Q: What are the target and the starting design?

A: The target is molybdenum cofactor guanylyltransferase from Rhodobacterales, and the binder is a nanobody. All structures and outcomes here are computed predictions, untested by experiment.

Q: The target sequence is: MTAPWVMILAGGGSRRMGGTDKALLPLAGHPLIAHVRDRIEPQAGAVAVNTNTLGGLAGIDLPCHPDTLPDRPGPLAGILTAIRWARELGDQPFVITVPADAPFLPGDLIPRLMLAADDPAHHAALAASGGRLHPVCGLWPTALADDLDRAIRGGTRRVTDWTTAIDARTANFPATDPDPFYNVNTPEDLTRAAAYLDGTT

The starting nanobody is: QVQLAETGGGLVQPGGARTLSCAASESIFSFNILGWYRQAPGKPRELVAEINTEGITRYGDSLKGRFTISRDNAANTVNLQMNNLAPEDTALYYCNAKRITRRVSLSYWGQGTQVTVSS

Co-folded model of the target and the binder:
Amino acid sequence: MTAPWVMILAGGGSRRMGGTDKALLPLAGHPLIAHVRDRIEPQAGAVAVNTNTLGGLAGIDLPCHPDTLPDRPGPLAGILTAIRWARELGDQPFVITVPADAPFLPGDLIPRLMLAADDPAHHAALAASGGRLHPVCGLWPTALADDLDRAIRGGTRRVTDWTTAIDARTANFPATDPDPFYNVNTPEDLTRAAAYLDGTT
Amino acid sequence: QVQLAETGGGLVQPGGARTLSCAASESIFSFNILGWYRQAPGKPRELVAEINTEGITRYGDSLKGRFTISRDNAANTVNLQMNNLAPEDTALYYCNAKRITRRVSLSYWGQGTQVTVSS
């Protein structure tokens, strides 16, 4: 069994920070998505990015894939893109997705998701910490591609609606300071993330 | 099948130096990025150093100034020079090679070599 494939989901929310793609905002001198990459690459056998930004993400040496269902935007479309990428290019029985805005992801994220899924080829798992689910941070059997396509086309938008329907399992992580799933959504979040790194660089 | 083999580990006294070497089963120039990672007991694997085909290097945040990555073209190896070692540098050190296509960034990993800095 080779190390799992991971797609970083960089869609959505990209304009909250003054019209700049959030994934490229500098955090301690490096793009936000580069911090995510650095946390994930040690755990992964392959990495790519899901983004609908034309031309990909400048300055990040990772391959980019736009949504395979471009007329149905949302996090489920990103997950479907990851599923298809891993199945079609890598013949992988499952794929990992992570958000592009969480710079502190656990170094044991992937093994903990696999443990929670127990049978990752047939069971999905989501990350959780502090009683909160992190639905786009998860493990997805690639056999679910057609089921997910149908759910999206049938109007399902929320990841948790779909994950409830497929009985996804939960991987619980300790809620530390900062929380490992802390995400950057506002300028204040970016400032707080930078302050944390400054004390430990 | 890409194979990476690390050598040069072992026991080192505090303040000491050590060079790690990684041999590849293919030309090291067939990879877009070559690097070293480490994993200390109870900690996640972290980047130590990487070097791309243009010779541009990147280092882990806490390691600047003490460690140097380089390529040895004649030996077909990527090397990590470690200076002024401290007990917190005790870890399993892994060689990494990345092949990046338009569609996927593939990682290849060695088995690792242990570096132990005694107190």

How does it sit?

A: Numbering runs sequentially along each chain, without an antibody scheme. In the binder's CDR3, Ser105 pairs backbone to backbone with target strand residue Val47, while Val104 rests against target Trp5, Ala46 and Trp85. Binder Arg58 and Lys98 form salt bridges with the target's helical Asp38 and Glu41. Framework residues Tyr37, Arg45 and Trp109 gather around target Pro42. Each mutant is compared with the reference, the best design so far.

Q: Is Arg58→Asp with Lys98→Arg and Ser105→Met a gain or a loss for binding?

A: A large predicted loss. No reliable pose emerges. Aspartate at CDR2 position 58 would face target Asp38 with a like charge, a plausible cause, though the three replacements cannot be separated.

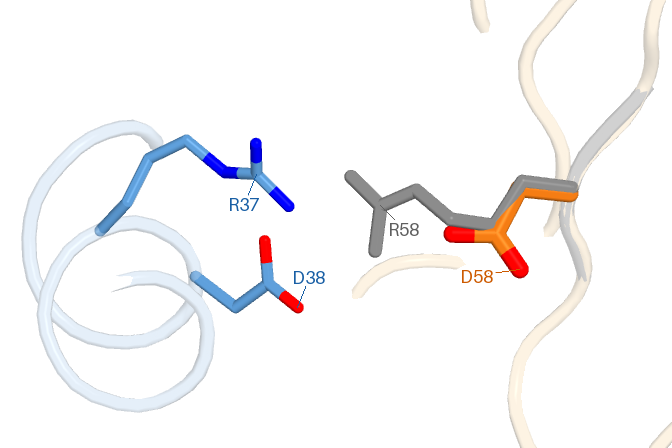
Arg58→Asp overlaid on the reference pose near target Arg37 and Asp38, with the old side chain gray, the new orange and target residues blue. Throughout, dashed lines are the polar contacts of just the one model drawn; the text follows the consensus of the predictions, so the two can differ.

Q: If we introduce Ile33→Val, Arg103→Tyr and Ser107→Asp, should the binder improve?

A: No, expect a steep decline, with no dependable placement. In the reference, CDR1's Ile33 grazes target Asp61, Arg103 lies against target His65 and Leu89, and Ser107 brushes target Gly45. These contacts single out no culprit.

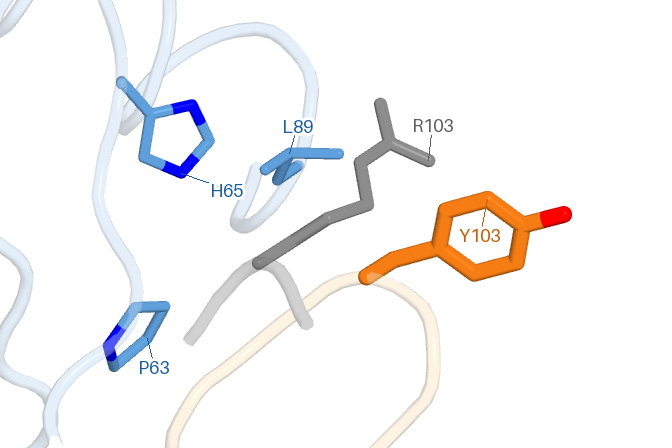
Arg103→Tyr overlaid on the reference pose near target Pro63, His65 and Leu89.

Q: How would you label Ile100→Tyr: gain, loss or neutral?

A: Loss, predicted to be large. CDR3's Ile100 rests on target Asp61, whereas the mutant has no convincing pose. The aromatic ring may be too bulky there.

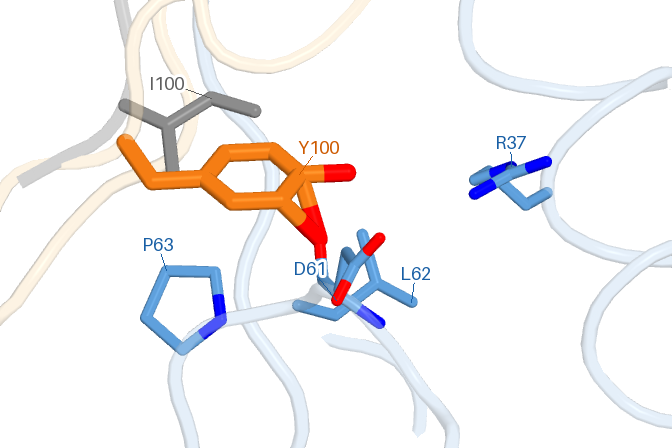
Ile100→Tyr beside target Arg37, Asp61, Leu62 and Pro63.

Q: Does Ser105→Asp help or hurt, in your view?

A: It seemingly hurts, as modelled. The nanobody adopts another pose, trading this residue's backbone bond to target Val47 for hydrogen bonds to target His65 and Trp85 and contact with Pro63 and Leu89. The carboxylate may favor polar partners at the expense of strand pairing.

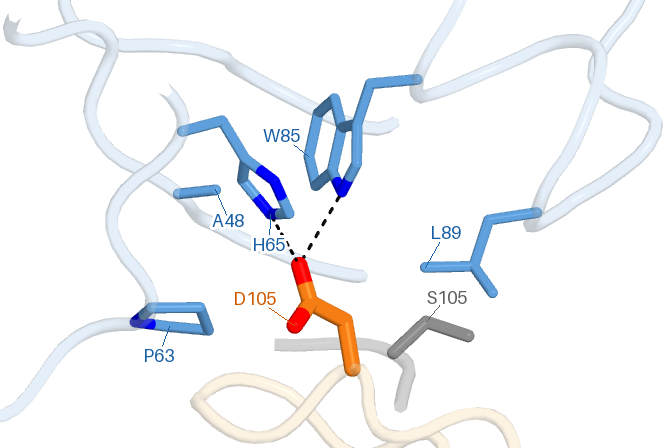
Ser105→Asp near target Pro63, His65, Trp85 and Leu89, with the old binder overlaid on the new pose.

Q: Should we expect improvement from Lys98→Asn?

A: No, expect a sharp decline. CDR3's Lys98 both lies along target Glu41 and pairs with its charge. The shorter, neutral asparagine probably cannot reproduce that fit, and the pose becomes uncertain.

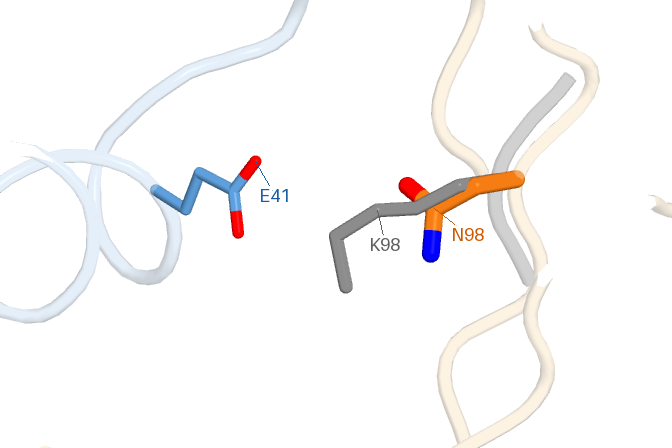
Lys98→Asn overlaid on the reference pose beside target Glu41.

Q: Label Ser105→Ala with Leu106→Ile and Ser107→Thr as gain, loss or neutral.

A: A predicted loss. Ala105 keeps the backbone bond to target Val47 and reaches Pro63, and Thr107 adds a backbone bond to target Gly45. However, Ile106 only skims target Ala46, where leucine sits snugly. Branching near the backbone may fit poorly, but no replacement is isolated.

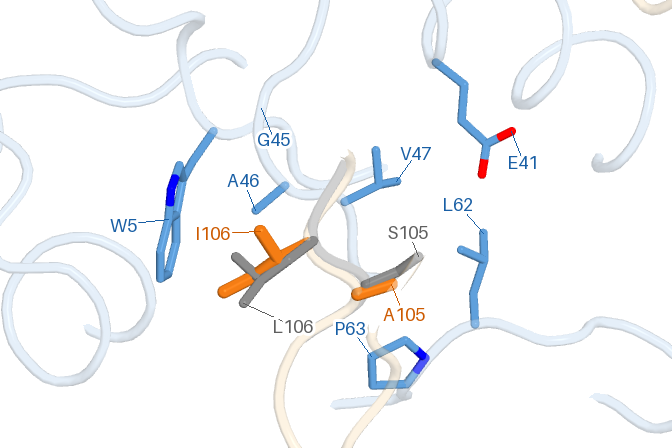
Ser105→Ala and Leu106→Ile near target Gly45, Ala46, Val47 and Pro63.

Q: Is Ile100→Val a gain or a loss?

A: A predicted gain, making this the reference. The smaller valine still touches target Asp61. Elsewhere, binder Ser105 settles against target Val47 and Ser107 hydrogen-bonds to target Glu41, although binder Glu50 nears the like-charged target Asp38. Lys98 loses its salt bridge, so that bond alone seems not to explain lysine's value. The benefit may come from the loop resettling.

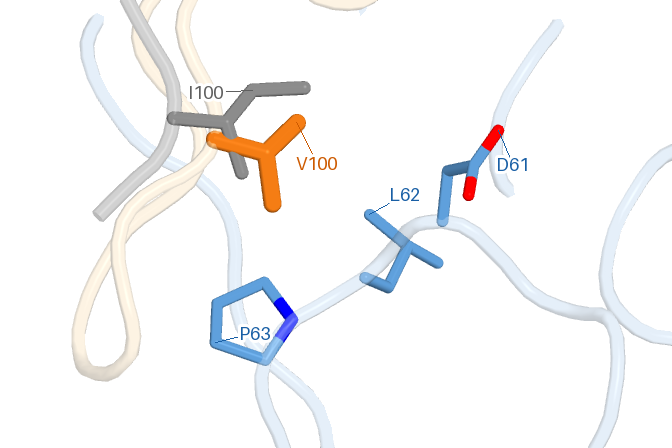
Ile100→Val beside target Asp61, Leu62 and Pro63.

Q: If we add Ser107→Leu, should binding improve?

A: Yes, improvement is expected, and this becomes the reference. Serine's hydrogen bond gives way to leucine packing across target Glu41, Ala44, Gly45 and Ala46, plus a backbone bond to Gly45. Leucine plausibly fills space beside these small residues. Binder Lys98 regains its salt bridge and Leu106 meets target Trp5, while binder Ile33, Leu47 and Glu50 lose contacts.

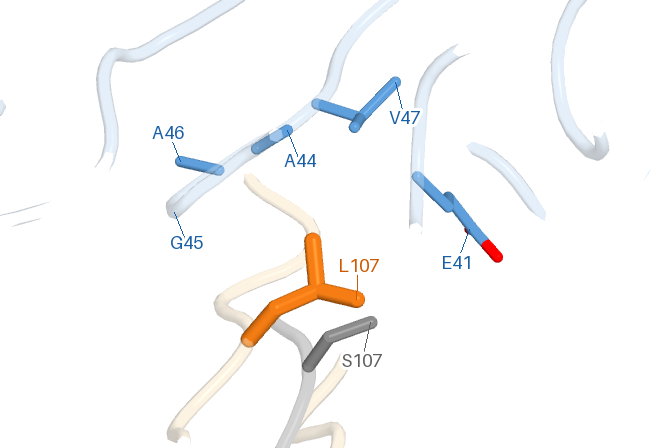
Ser107→Leu beside target Glu41, Ala44, Gly45 and Ala46.

Q: Which label fits Lys98→Arg with Arg103→Trp and Leu107→Gln?

A: Loss, and a heavy one by prediction. No trustworthy pose remains. The replacements alter the partners of target Glu41, His65 and Gly45 at once. Polar glutamine may suit leucine's patch poorly, but the other two could also contribute.

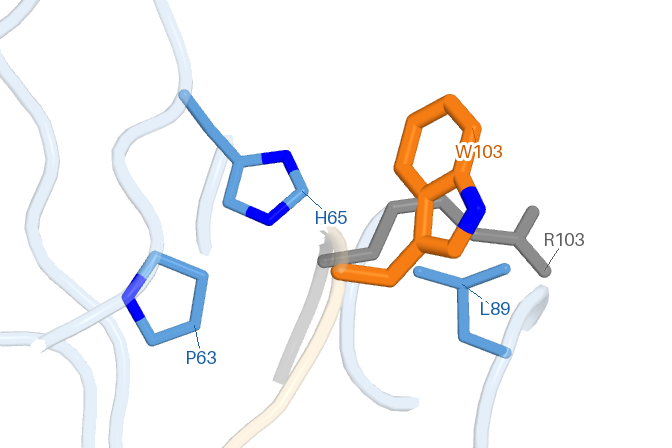
Arg103→Trp near target Pro63, His65 and Leu89.

Q: Do Val100→Asn, Val104→Ile and Ser105→Leu amount to a gain or a loss?

A: Seemingly a gain in predicted binding, and all three enter the reference. Val100 by now only grazes target Asp61 and Pro63, whereas asparagine hydrogen-bonds to the first and rests on the second. Ile104 keeps target Trp5 and exchanges Trp85 for Leu89. Leu105 retains the strand pairing while covering target Val47, Leu62 and Pro63. The added polar bond and nonpolar burial may both help, despite some lost packing at binder positions 106 and 107.

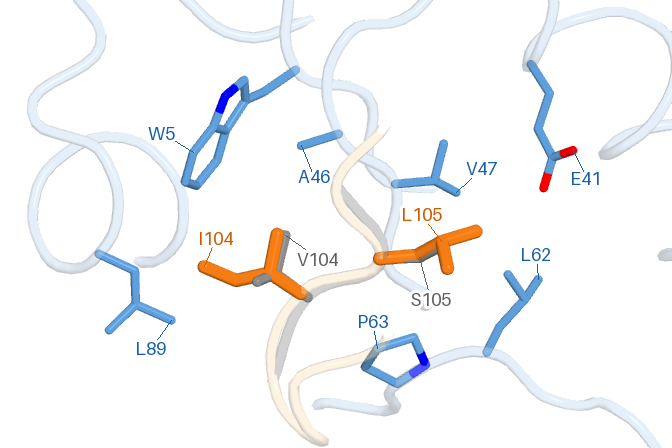
Ser105→Leu and Val104→Ile near target Trp5, Val47, Leu62, Pro63 and Leu89.

Q: Would Leu107→Ser improve the binder?

A: No, expect a decline. Serine keeps the backbone bond and contact with target Gly45 but gives up Glu41 and Ala46, and binder Leu105 loses its packing against target Val47. This suggests that leucine's side chain matters beyond backbone pairing.

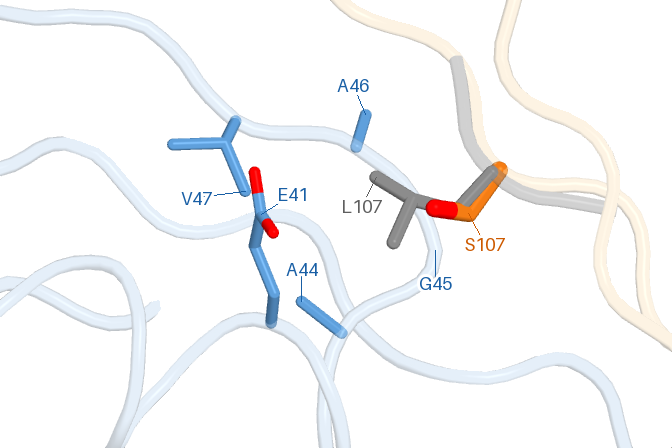
Leu107→Ser beside target Glu41, Gly45 and Ala46.

Q: Is Ile104→Val a gain, a loss or neutral?

A: Neutral, as predicted, so the reference keeps isoleucine. Valine holds target Trp5 and Leu89 and adds Trp85. Either side chain seems to suit this hydrophobic patch, so the earlier gain probably owes more to position 100, 105 or both.

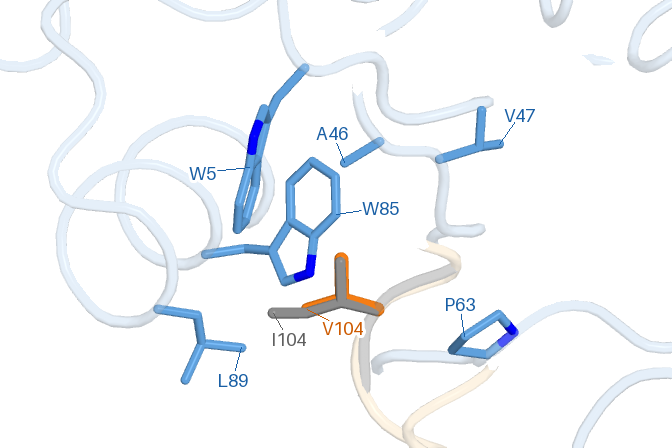
Ile104→Val among target Trp5, Trp85 and Leu89.

Q: Does Arg103→Tyr alone help or hurt?

A: Seemingly neither; it is a predicted wash, and arginine stays. The backbone-mediated hydrogen bonds with target His65 and Trp85 persist, as does packing on His65, which may explain the tolerance. Contact with target Leu89 goes, as does binder Leu105's with target Pro63.

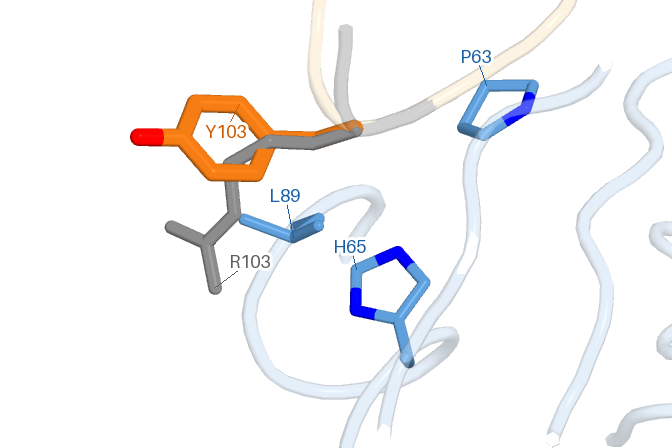
Arg103→Tyr near target Pro63, His65 and Leu89.

Q: If we introduce Arg58→Tyr, should we expect improvement?

A: No, expect a severe decline, with no credible pose. Arginine pairs with target Asp38 despite the nearby positive Arg37, and tyrosine cannot form that salt bridge. Together with the aspartate mutant, this suggests that positive charge matters here.

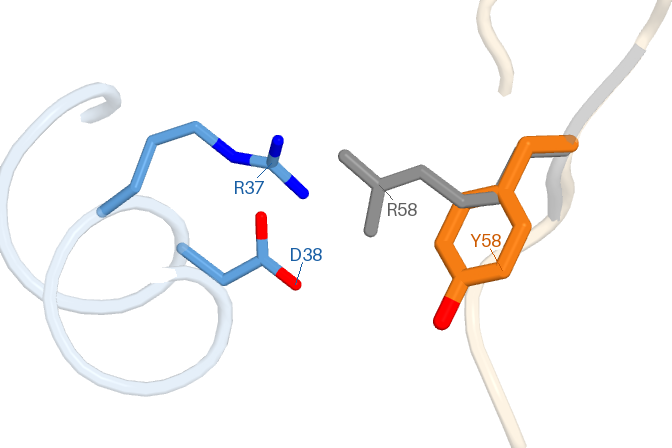
Arg58→Tyr overlaid on the reference pose near target Arg37 and Asp38.

Q: How would you label Leu107→Gly?

A: A large predicted loss. Glycine merely brushes target Glu41, losing both the packing and the backbone bond to Gly45. Binder Arg45 and Trp109 also lose hydrogen bonds to the target backbone at Pro42 and Ala44. Glycine's flexibility may loosen a segment that serine still holds.

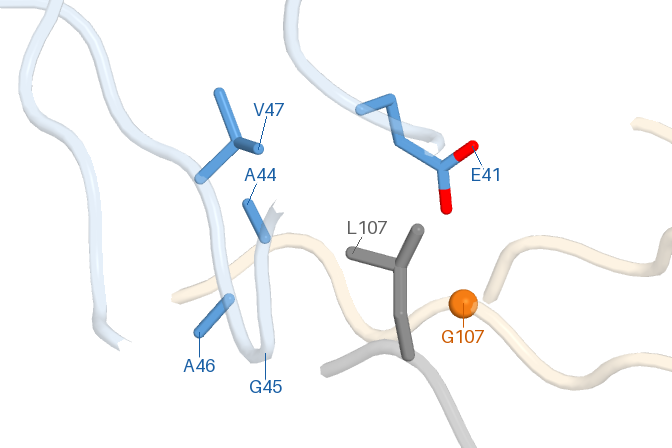
Leu107→Gly beside target Glu41, Ala44, Gly45 and Ala46.

Q: Is Asn100→His with Leu105→Phe and Leu107→Phe a gain or a loss?

A: A loss, as modelled. His100 hydrogen-bonds to target Asp61, and both phenylalanines keep their backbone bonds. However, Phe105 stops packing against target Val47, Phe107 exchanges target Ala46 for Ala44 and Val47, and binder Lys98 loses its salt bridge. The rings together may crowd the interface.

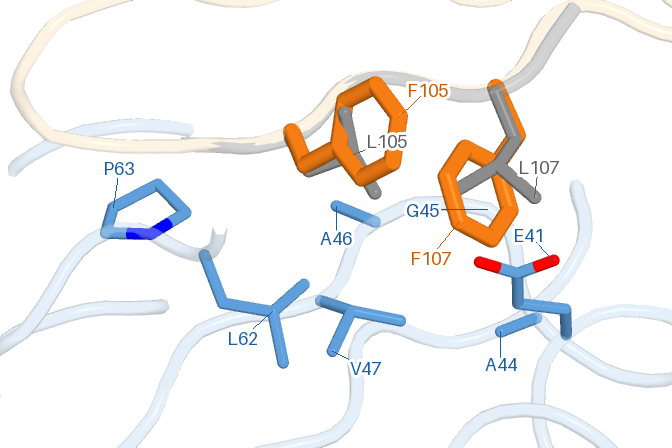
Leu105→Phe and Leu107→Phe near target Glu41, Gly45, Val47, Leu62 and Pro63.

Q: Which design comes out best?

A: The one carrying Ile100→Asn, Val104→Ile, Ser105→Leu and Ser107→Leu. It is predicted to be far better than the start, with a confidently modelled interface: QVQLAETGGGLVQPGGARTLSCAASESIFSFNILGWYRQAPGKPRELVAEINTEGITRYGDSLKGRFTISRDNAANTVNLQMNNLAPEDTALYYCNAKRNTRRILLLYWGQGTQVTVSS

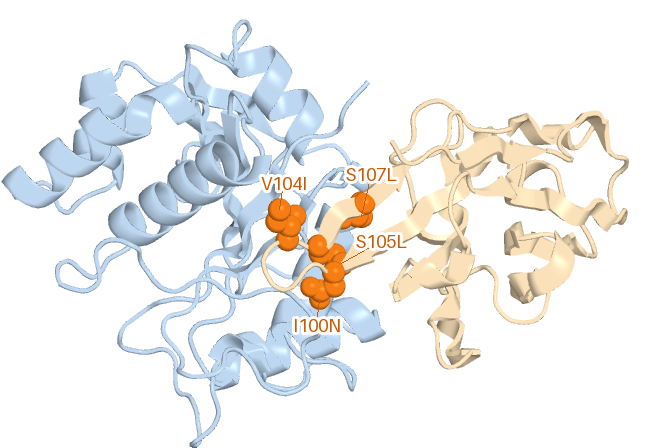
The final complex, with the target pale blue, the binder pale orange and side chains that differ from the start as orange spheres.

Q: What does this target want from a binder?

A: The predictions favor a CDR3 whose backbone pairs with target Gly45 and Val47, with leucines at binder positions 105 and 107 covering the adjacent surface. They favor isoleucine or valine at 104 against target Trp5, and a compact residue at 100, such as asparagine, beside target Asp61. Binder Arg58 and Lys98 are best kept opposite target Asp38 and Glu41, with the framework around target Pro42. Binder position 103 accepts arginine or tyrosine.

They disfavor removing the binder's positive charge at 58 or 98, tyrosine at 100, aspartate at 105, and serine or especially glycine at 107. Aromatic rings introduced together at 100, 105 and 107 also fare worse.